Mutating a nanobody against a DNA primase

The target was a DNA primase from Hyphomicrobiales, possibly a single domain of it: MKRRRINFERVASAALAAAPSIVSRWLPDGRREGVEWVARNPKRGDRRHGSLKINLSTGKWADFATGDGGRDLVALAAFLFDLKQPEAAEKVAGMLGVMAYDD

The starting binder was this nanobody: EVQLVESGGGLVQPGRSLTLSCAASGFTLGLSWMGWYRQAPGKQRELVAAILTRLIAYADSVKGRFTISRDNAKNSIYLQMNSLRPEDTALYYCARRDVFSLSLEYDVWGQGTQVTVSS

Backbone model:
Amino acid sequence: MKRRRINFERVASAALAAAPSIVSRWLPDGRREGVEWVARNPKRGDRRHGSLKINLSTGKWADFATGDGGRDLVALAAFLFDLKQPEAAEKVAGMLGVMAYDD
Amino acid sequence: EVQLVESGGGLVQPGRSLTLSCAASGFTLGLSWMGWYRQAPGKQRELVAAILTRLIAYADSVKGRFTISRDNAKNSIYLQMNSLRPEDTALYYCARRDVFSLSLEYDVWGQGTQVTVSS
Repeated sequence: MKRRRINFERVASAALAAAPSIVSRWLPDGRREGVEWVARNPKRGDRRHGSLKINLSTGKWADFATGDGGRDLVALAAFLFDLKQPEAAEKVAGMLGVMAYDD
Repeated sequence: EVQLVESGGGLVQPGRSLTLSCAASGFTLGLSWMGWYRQAPGKQRELVAAILTRLIAYADSVKGRFTISRDNAKNSIYLQMNSLRPEDTALYYCARRDVFSLSLEYDVWGQGTQVTVSS
């Protein structure tokens, strides 16, 4: 019997489809600037500078002050909430009502 | 079961301080927006302070006087209330909202602790 596998691509794709709703809930002091959500990095305590940017069309994100970054909103959840990637995928899938597992 | 229990309310004179506590059980604080709300007689329930990770929000009427904090080891949040005024008199509630919910509604509420500031 094989262990269940998380379909990270399905979860990340579903999250991208809802990206503006998701990022505004996770980073409510941010603003939309064109295709990006720009916010303070809550793990740094930075008060004056929006160094964390999330591309709402691709789901890629980076903090240009620290070099932290990721390829999708599942990775963003893992970063923001100190979760391992599988746990972040499960939480995001539950948020969106999608199946995290292939089996 | 998920539960929130407030404590620390009481009757105090204007200008004094109180610390409210909210003990949580059945969930991890770090994955929820936690908030203090208050409701005065005849008024709608209003946000006082909220915390998610390091993000903190305050109502304008309490900025500079109230401080929300979190202690993950005790699974509790606190509201330090300084320079209390009669208009701070209200029933104070602790509430939570899961960061992984698209609902904007808080889903767990405590029973409240009364704060009365009387001149």

The site combined helical target residues, including Arg25, Trp26, Phe81 and Met95, with loops carrying Pro28 and Pro42. The binder's CDR3 loop met the helical part, CDR2 reached Phe81 and Pro42, and CDR1 touched Pro28. Numbering is sequential along each chain and follows no antibody scheme.

Nothing here was measured; all structures and outcomes were computed. Each mutant was built from and compared with the best design so far, called the template.

For Leu55Gln in CDR2, the predicted binding verdict was neutral. Glutamine kept leucine's contact with target Pro42 and added a hydrogen bond to the backbone of target Trp26, while binder Leu31 met target Phe81. The new bond may only have repaid the cost of taking a polar group out of water. The template stayed unchanged.

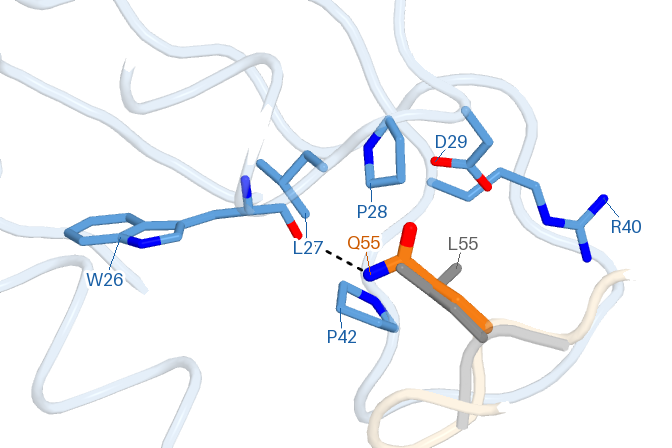
Leu55Gln near target Trp26 and Pro42, with the old side chain gray, the new one orange and target residues blue. These views use one predicted model apiece and draw its polar contacts as dashes; the text counts only contacts that most of the models share.

Phe100Met in CDR3 was predicted to make the binder less potent than the template. Phenylalanine had nestled among target Trp26, Phe81, Leu83, Lys91 and Met95, whereas the mutant could not be placed reliably. A flexible methionine probably filled this largely hydrophobic pocket less well than a flat ring.

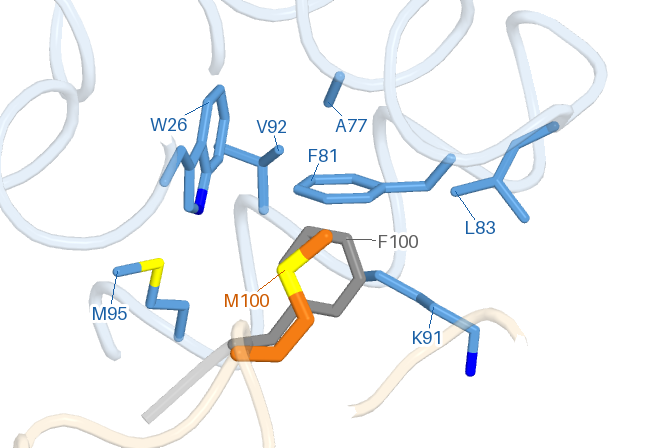
Phe100Met among target Trp26, Phe81, Leu83 and Met95.

With Arg54Glu in CDR2, the expected result was a loss of binding. Arginine had only grazed target Pro42 and Lys43, and the mutant had no dependable bound position. Such light contacts did not explain the loss, though they showed that a nearby lysine was no guarantee an acidic residue would help.

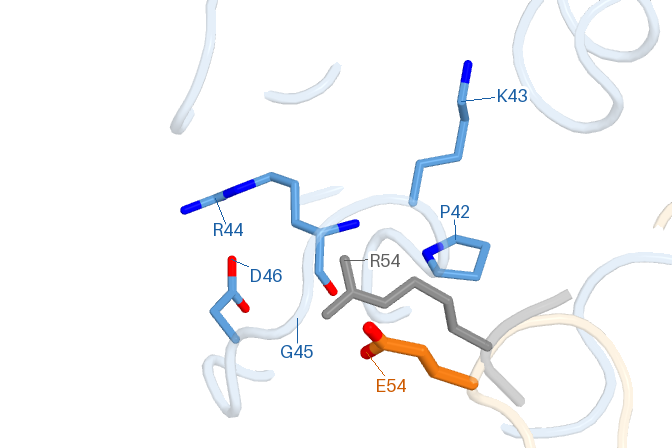
Arg54Glu beside target Pro42, Lys43 and Arg44.

In CDR2, Leu52Tyr raised predicted binding. Tyrosine kept leucine's contact with target Phe81, leaned against target Trp26 and hydrogen-bonded to its backbone, plausibly suiting a spot with both aromatic and polar groups. Binder Leu55 shifted from target Pro42 to Asp29, binder Leu31 reached target Phe81, and the backbone of binder Ser103 bonded to target Arg25. This mutant became the template.

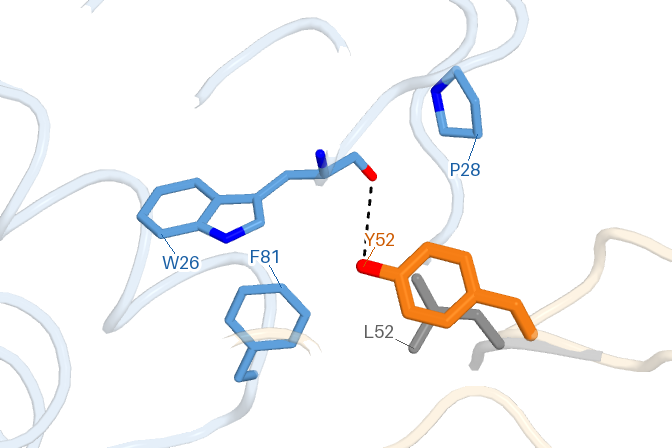
Leu52Tyr with target Trp26, Pro28 and Phe81.

After Ser103Lys in CDR3, the modelled complex stayed about as strong as before. Serine's backbone hydrogen bond to target Arg25 gave way to a glancing contact, suggesting that the bond had contributed little. The mutation was not kept.

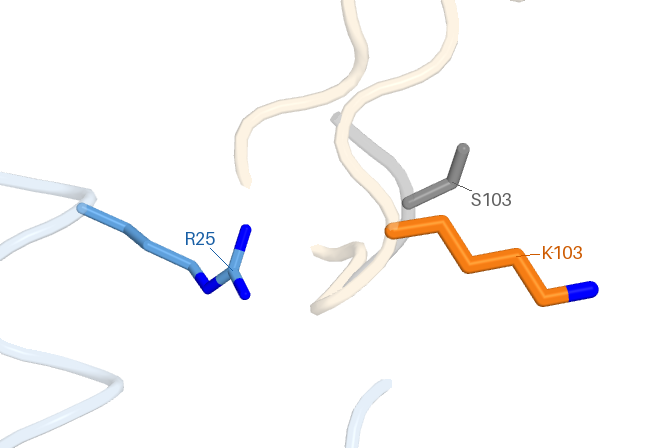
Ser103Lys next to target Arg25.

For Tyr52Leu/Thr53Leu/Leu55Gln, all in CDR2, the predicted verdict was favorable. Restoring Leu52 gave up tyrosine's contacts with target Trp26, but Gln55 now bonded to that residue's backbone and lay against target Pro42. Leu53 spanned target Pro42 and Phe81, where threonine had reached only the proline. Binder Arg54 gained a backbone-to-backbone hydrogen bond with target Pro42. Binder Trp33 bonded to the backbone of target Arg25, while binder Ser101 and Ser103 lost their bonds to that arginine.

This became the template. It differed from the earlier, neutral Leu55Gln mutant only by Thr53Leu, which suggested that the larger hydrophobic side chain helped, alone or together with glutamine.

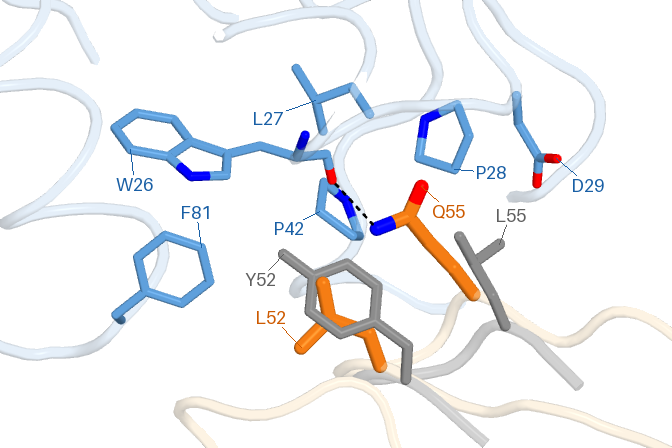
Leu55Gln and Tyr52Leu near target Trp26, Pro42 and Phe81.

Trp33Arg in CDR1 was predicted to make the binder far more potent, and it was carried forward. Tryptophan had rested on target Pro28 and bonded to the backbone of target Arg25, yet arginine made no lasting target contact. Instead, binder Leu52 moved from target Phe81 to Trp26 and Pro28, and binder Gln55 also reached that proline. Removing the bulky ring may have let CDR2 settle closer, since arginine's own contacts could not explain the gain.

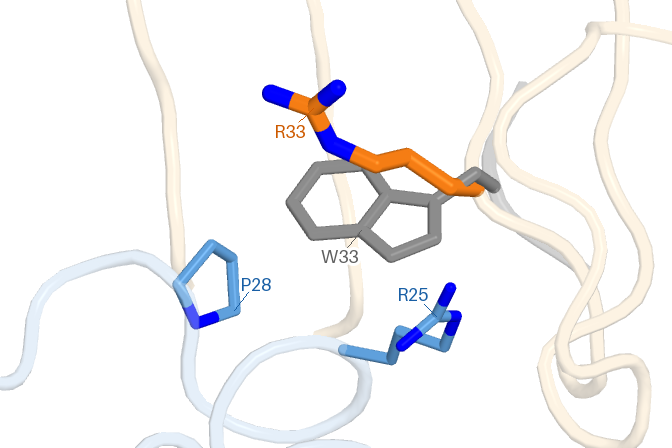
Trp33Arg with target Arg25 and Pro28.

When the binder took on Gln55Ser/Arg97Lys/Leu104Pro, the computed result was a loss of binding. Serine hydrogen-bonded to target Asp29 but surrendered glutamine's bond to target Trp26 and its fit against Leu27, Pro28, Asp29 and Pro42. In CDR3, Lys97 pressed a positive charge against target Arg25, which binder Arg97 had only skimmed, while position 104 remained peripheral. Both the shorter reach and charge repulsion could have contributed.

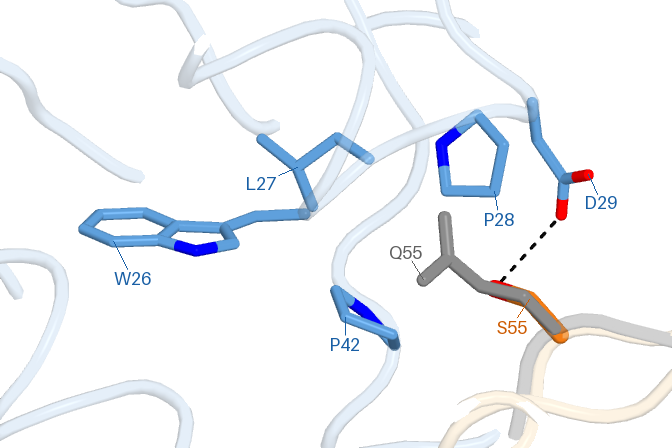
Gln55Ser beside target Trp26, Asp29 and Pro42.

On this template, Gln55Leu sharply lowered predicted binding. Leucine touched target Arg40 and Pro42 but left the stretch from Trp26 to Asp29, and its side chain could form no hydrogen bond. Binder Leu52 also lost target Trp26 and Pro28, and binder Arg54 no longer lay against target Pro42. The two residues had been interchangeable in the starting design, so glutamine's value apparently depended on its neighbors.

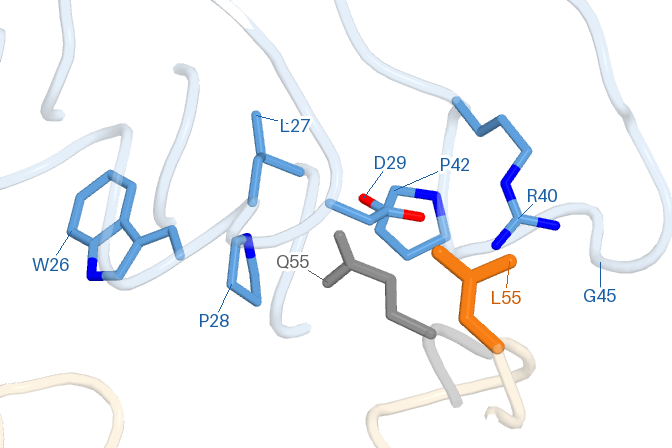
Gln55Leu with target Trp26, Pro28, Arg40 and Pro42.

Owing to Leu53Ile, the modelled complex weakened. Isoleucine retained contact with target Pro42, Leu80 and Phe81 and even added Lys43. However, binder Arg54 lost its fit against target Pro42 and Arg44, and binder Gln55 lost its bond to target Trp26. Branching closer to the backbone may have nudged the rest of CDR2 out of place.

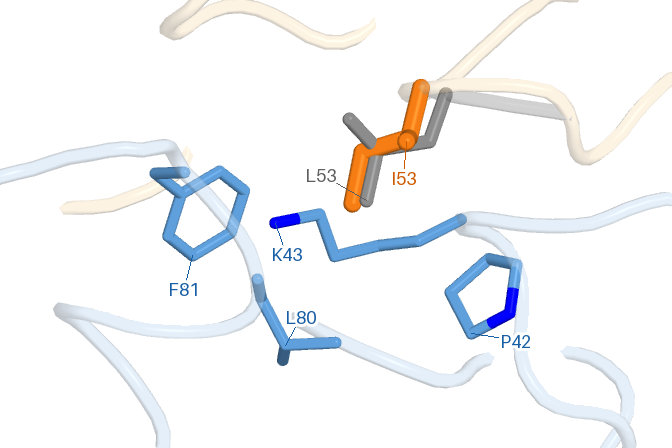
Leu53Ile among target Pro42, Lys43, Leu80 and Phe81.

For Ser101Thr in CDR3, the computed verdict was neutral, and the template stood. Both side chains merely brushed target Arg25 and Met95, so the extra methyl group probably had little to act on. Elsewhere, binder Arg54 gained target Gly45 and binder Leu102 stopped resting against target Arg25.

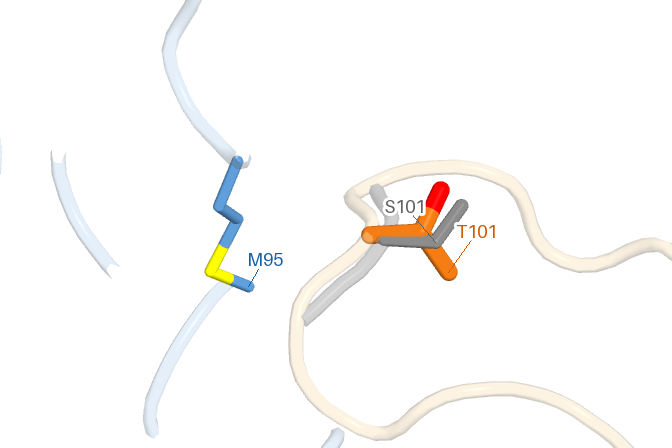
Ser101Thr near target Met95.

Gln55Gly was predicted to leave the binder far less potent. No trustworthy bound arrangement emerged. Glycine removed the side chain that had bonded to target Trp26 and bridged Pro28 and Pro42, and it may also have loosened CDR2.

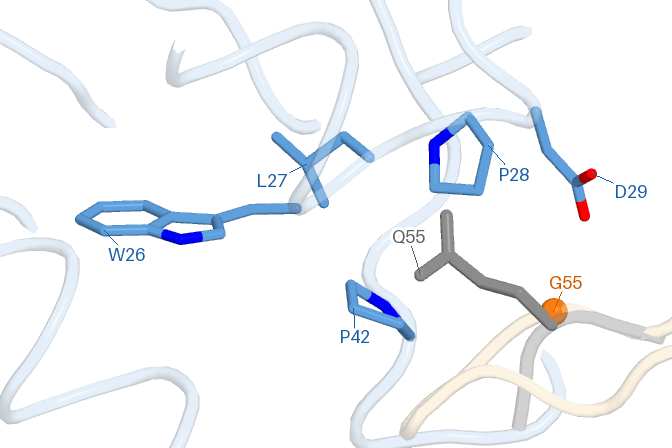
Gln55Gly laid onto the earlier design's pose, near target Trp26, Pro28 and Pro42.

With Leu52Phe/Gln55Ser/Leu104Pro, the expected result was a large loss of binding. Phe52 lay against target Pro42 and Phe81 instead of Trp26 and Pro28, and Ser55 retained only target Pro42. Position 104 still hardly reached target Arg25, although binder Ser103 gained a backbone bond to it. Binder Leu53 lost target Leu80 and Phe81, perhaps crowded out by the new ring, but the mutations' effects could not be separated.

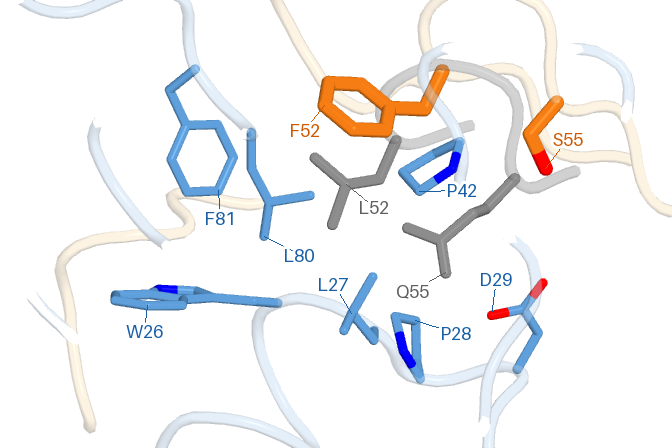
Gln55Ser and Leu52Phe with target Trp26, Pro42, Leu80 and Phe81.

In CDR3, Phe100Tyr greatly lowered predicted binding. Phenylalanine had been enclosed by target Trp26, Ala77, Phe81, Leu83, Lys91, Val92 and Met95, and the mutant found no convincing placement. Tyrosine adds only a hydroxyl, so the pocket probably lacked either room or a polar partner for it.

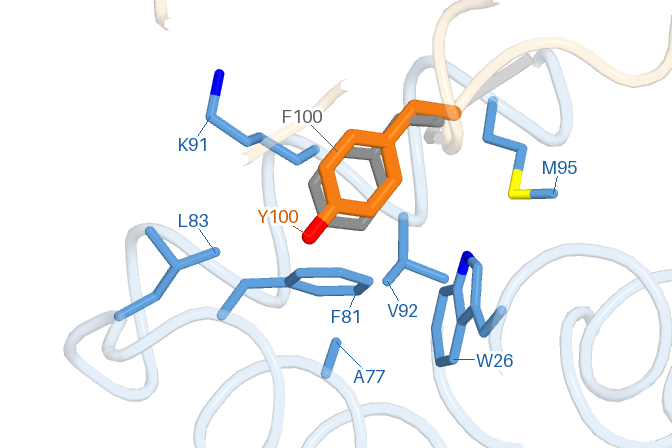
Phe100Tyr among target Trp26, Ala77, Phe81 and Val92.

Owing to Gly30Ile/Val99Ile/Leu102Tyr, the modelled complex weakened markedly. In CDR1, position 30 stayed on the fringe near target Phe81. In CDR3, Ile99 touched target Trp26 and Phe81 but lacked valine's backbone hydrogen bond to the tryptophan. Tyr102 kept its backbone bond to target Arg25 while trading leucine's fit against target Arg25 and Met95 for Leu96. Larger residues on either side of binder Phe100 may have distorted the loop, though none of these mutations was tested alone.

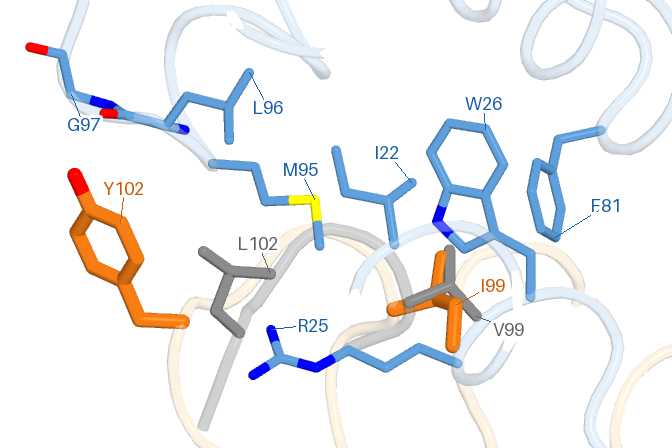
Leu102Tyr and Val99Ile near target Arg25, Trp26, Met95 and Leu96.

For Leu52Phe/Gln55Ser/Ile56Thr, the predicted verdict was strongly unfavorable. Phe52 again moved to target Pro42 and Phe81, Ser55 held only the proline, and binder Leu53 lost target Leu80 and Phe81. Thr56 gave up a faint contact with target Asp29, while binder Arg33 reached target Pro28. The repeated pattern pointed toward the shared Leu52Phe/Gln55Ser pair.

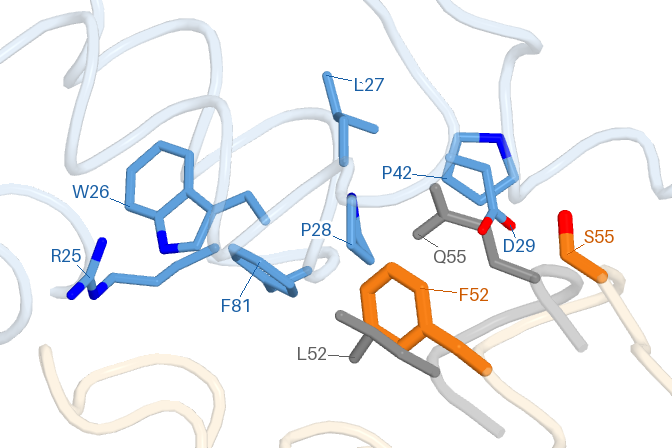
Gln55Ser and Leu52Phe with target Trp26, Pro28, Pro42 and Phe81.

Gln55Ala/Leu102Gly/Tyr106Ile was predicted to render the binder less potent. Ala55 still touched target Pro28 and Asp29 but lost Leu27, Pro42 and the bond to Trp26. Gly102 lost leucine's backbone bond to target Arg25 and scarcely met that residue or Met95. Position 106 in CDR3 had no stable target contact either way. Trimming two interface side chains was the likeliest cause, and a new backbone bond from binder Ser101 to target Arg25 did not compensate.

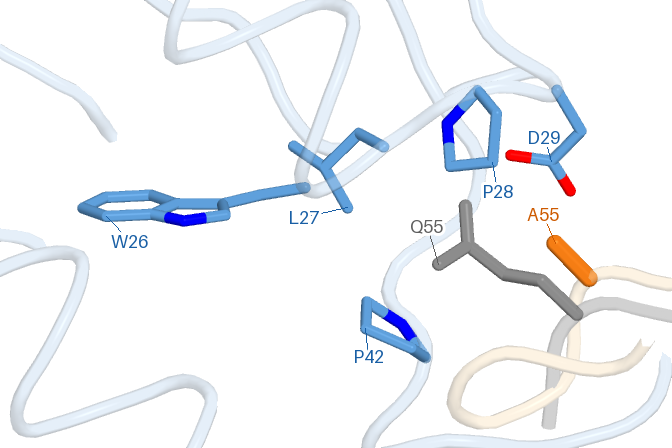
Gln55Ala beside target Trp26, Pro28 and Asp29.

The best design overall was Trp33Arg/Thr53Leu/Leu55Gln, which had a confidently modelled interface and was predicted to bind far better than the start: EVQLVESGGGLVQPGRSLTLSCAASGFTLGLSRMGWYRQAPGKQRELVAAILLRQIAYADSVKGRFTISRDNAKNSIYLQMNSLRPEDTALYYCARRDVFSLSLEYDVWGQGTQVTVSS

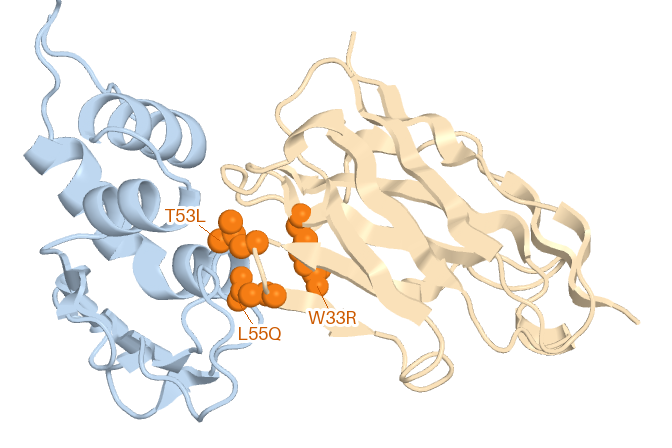
The final complex, with the target pale blue, the binder pale orange and side chains that differ from the start as orange spheres.

Against this target, the predictions favored a grip shared by two loops. In CDR3, that meant phenylalanine at 100 in the hydrophobic pocket lined by target Trp26, Phe81 and Met95. Beside it, binder Val99 and Leu102 supplied aliphatic contacts and backbone bonds to target Trp26 and Arg25. In CDR2, the predictions favored leucines at 52 and 53, arginine at 54 along the target's Pro42 loop, and glutamine at 55, long and polar enough to bond to the backbone of target Trp26. This arrangement fared best with arginine in place of tryptophan at binder position 33.

The predictions argued against methionine or tyrosine at binder position 100, glutamate at 54, isoleucine at 53 and, once CDR2 was seated, a short or nonpolar residue at 55. Combined mutants also cast doubt on phenylalanine at 52, extra bulk at 99 and a very different size at 102, while the mutations tried at 101 and 103 made little difference.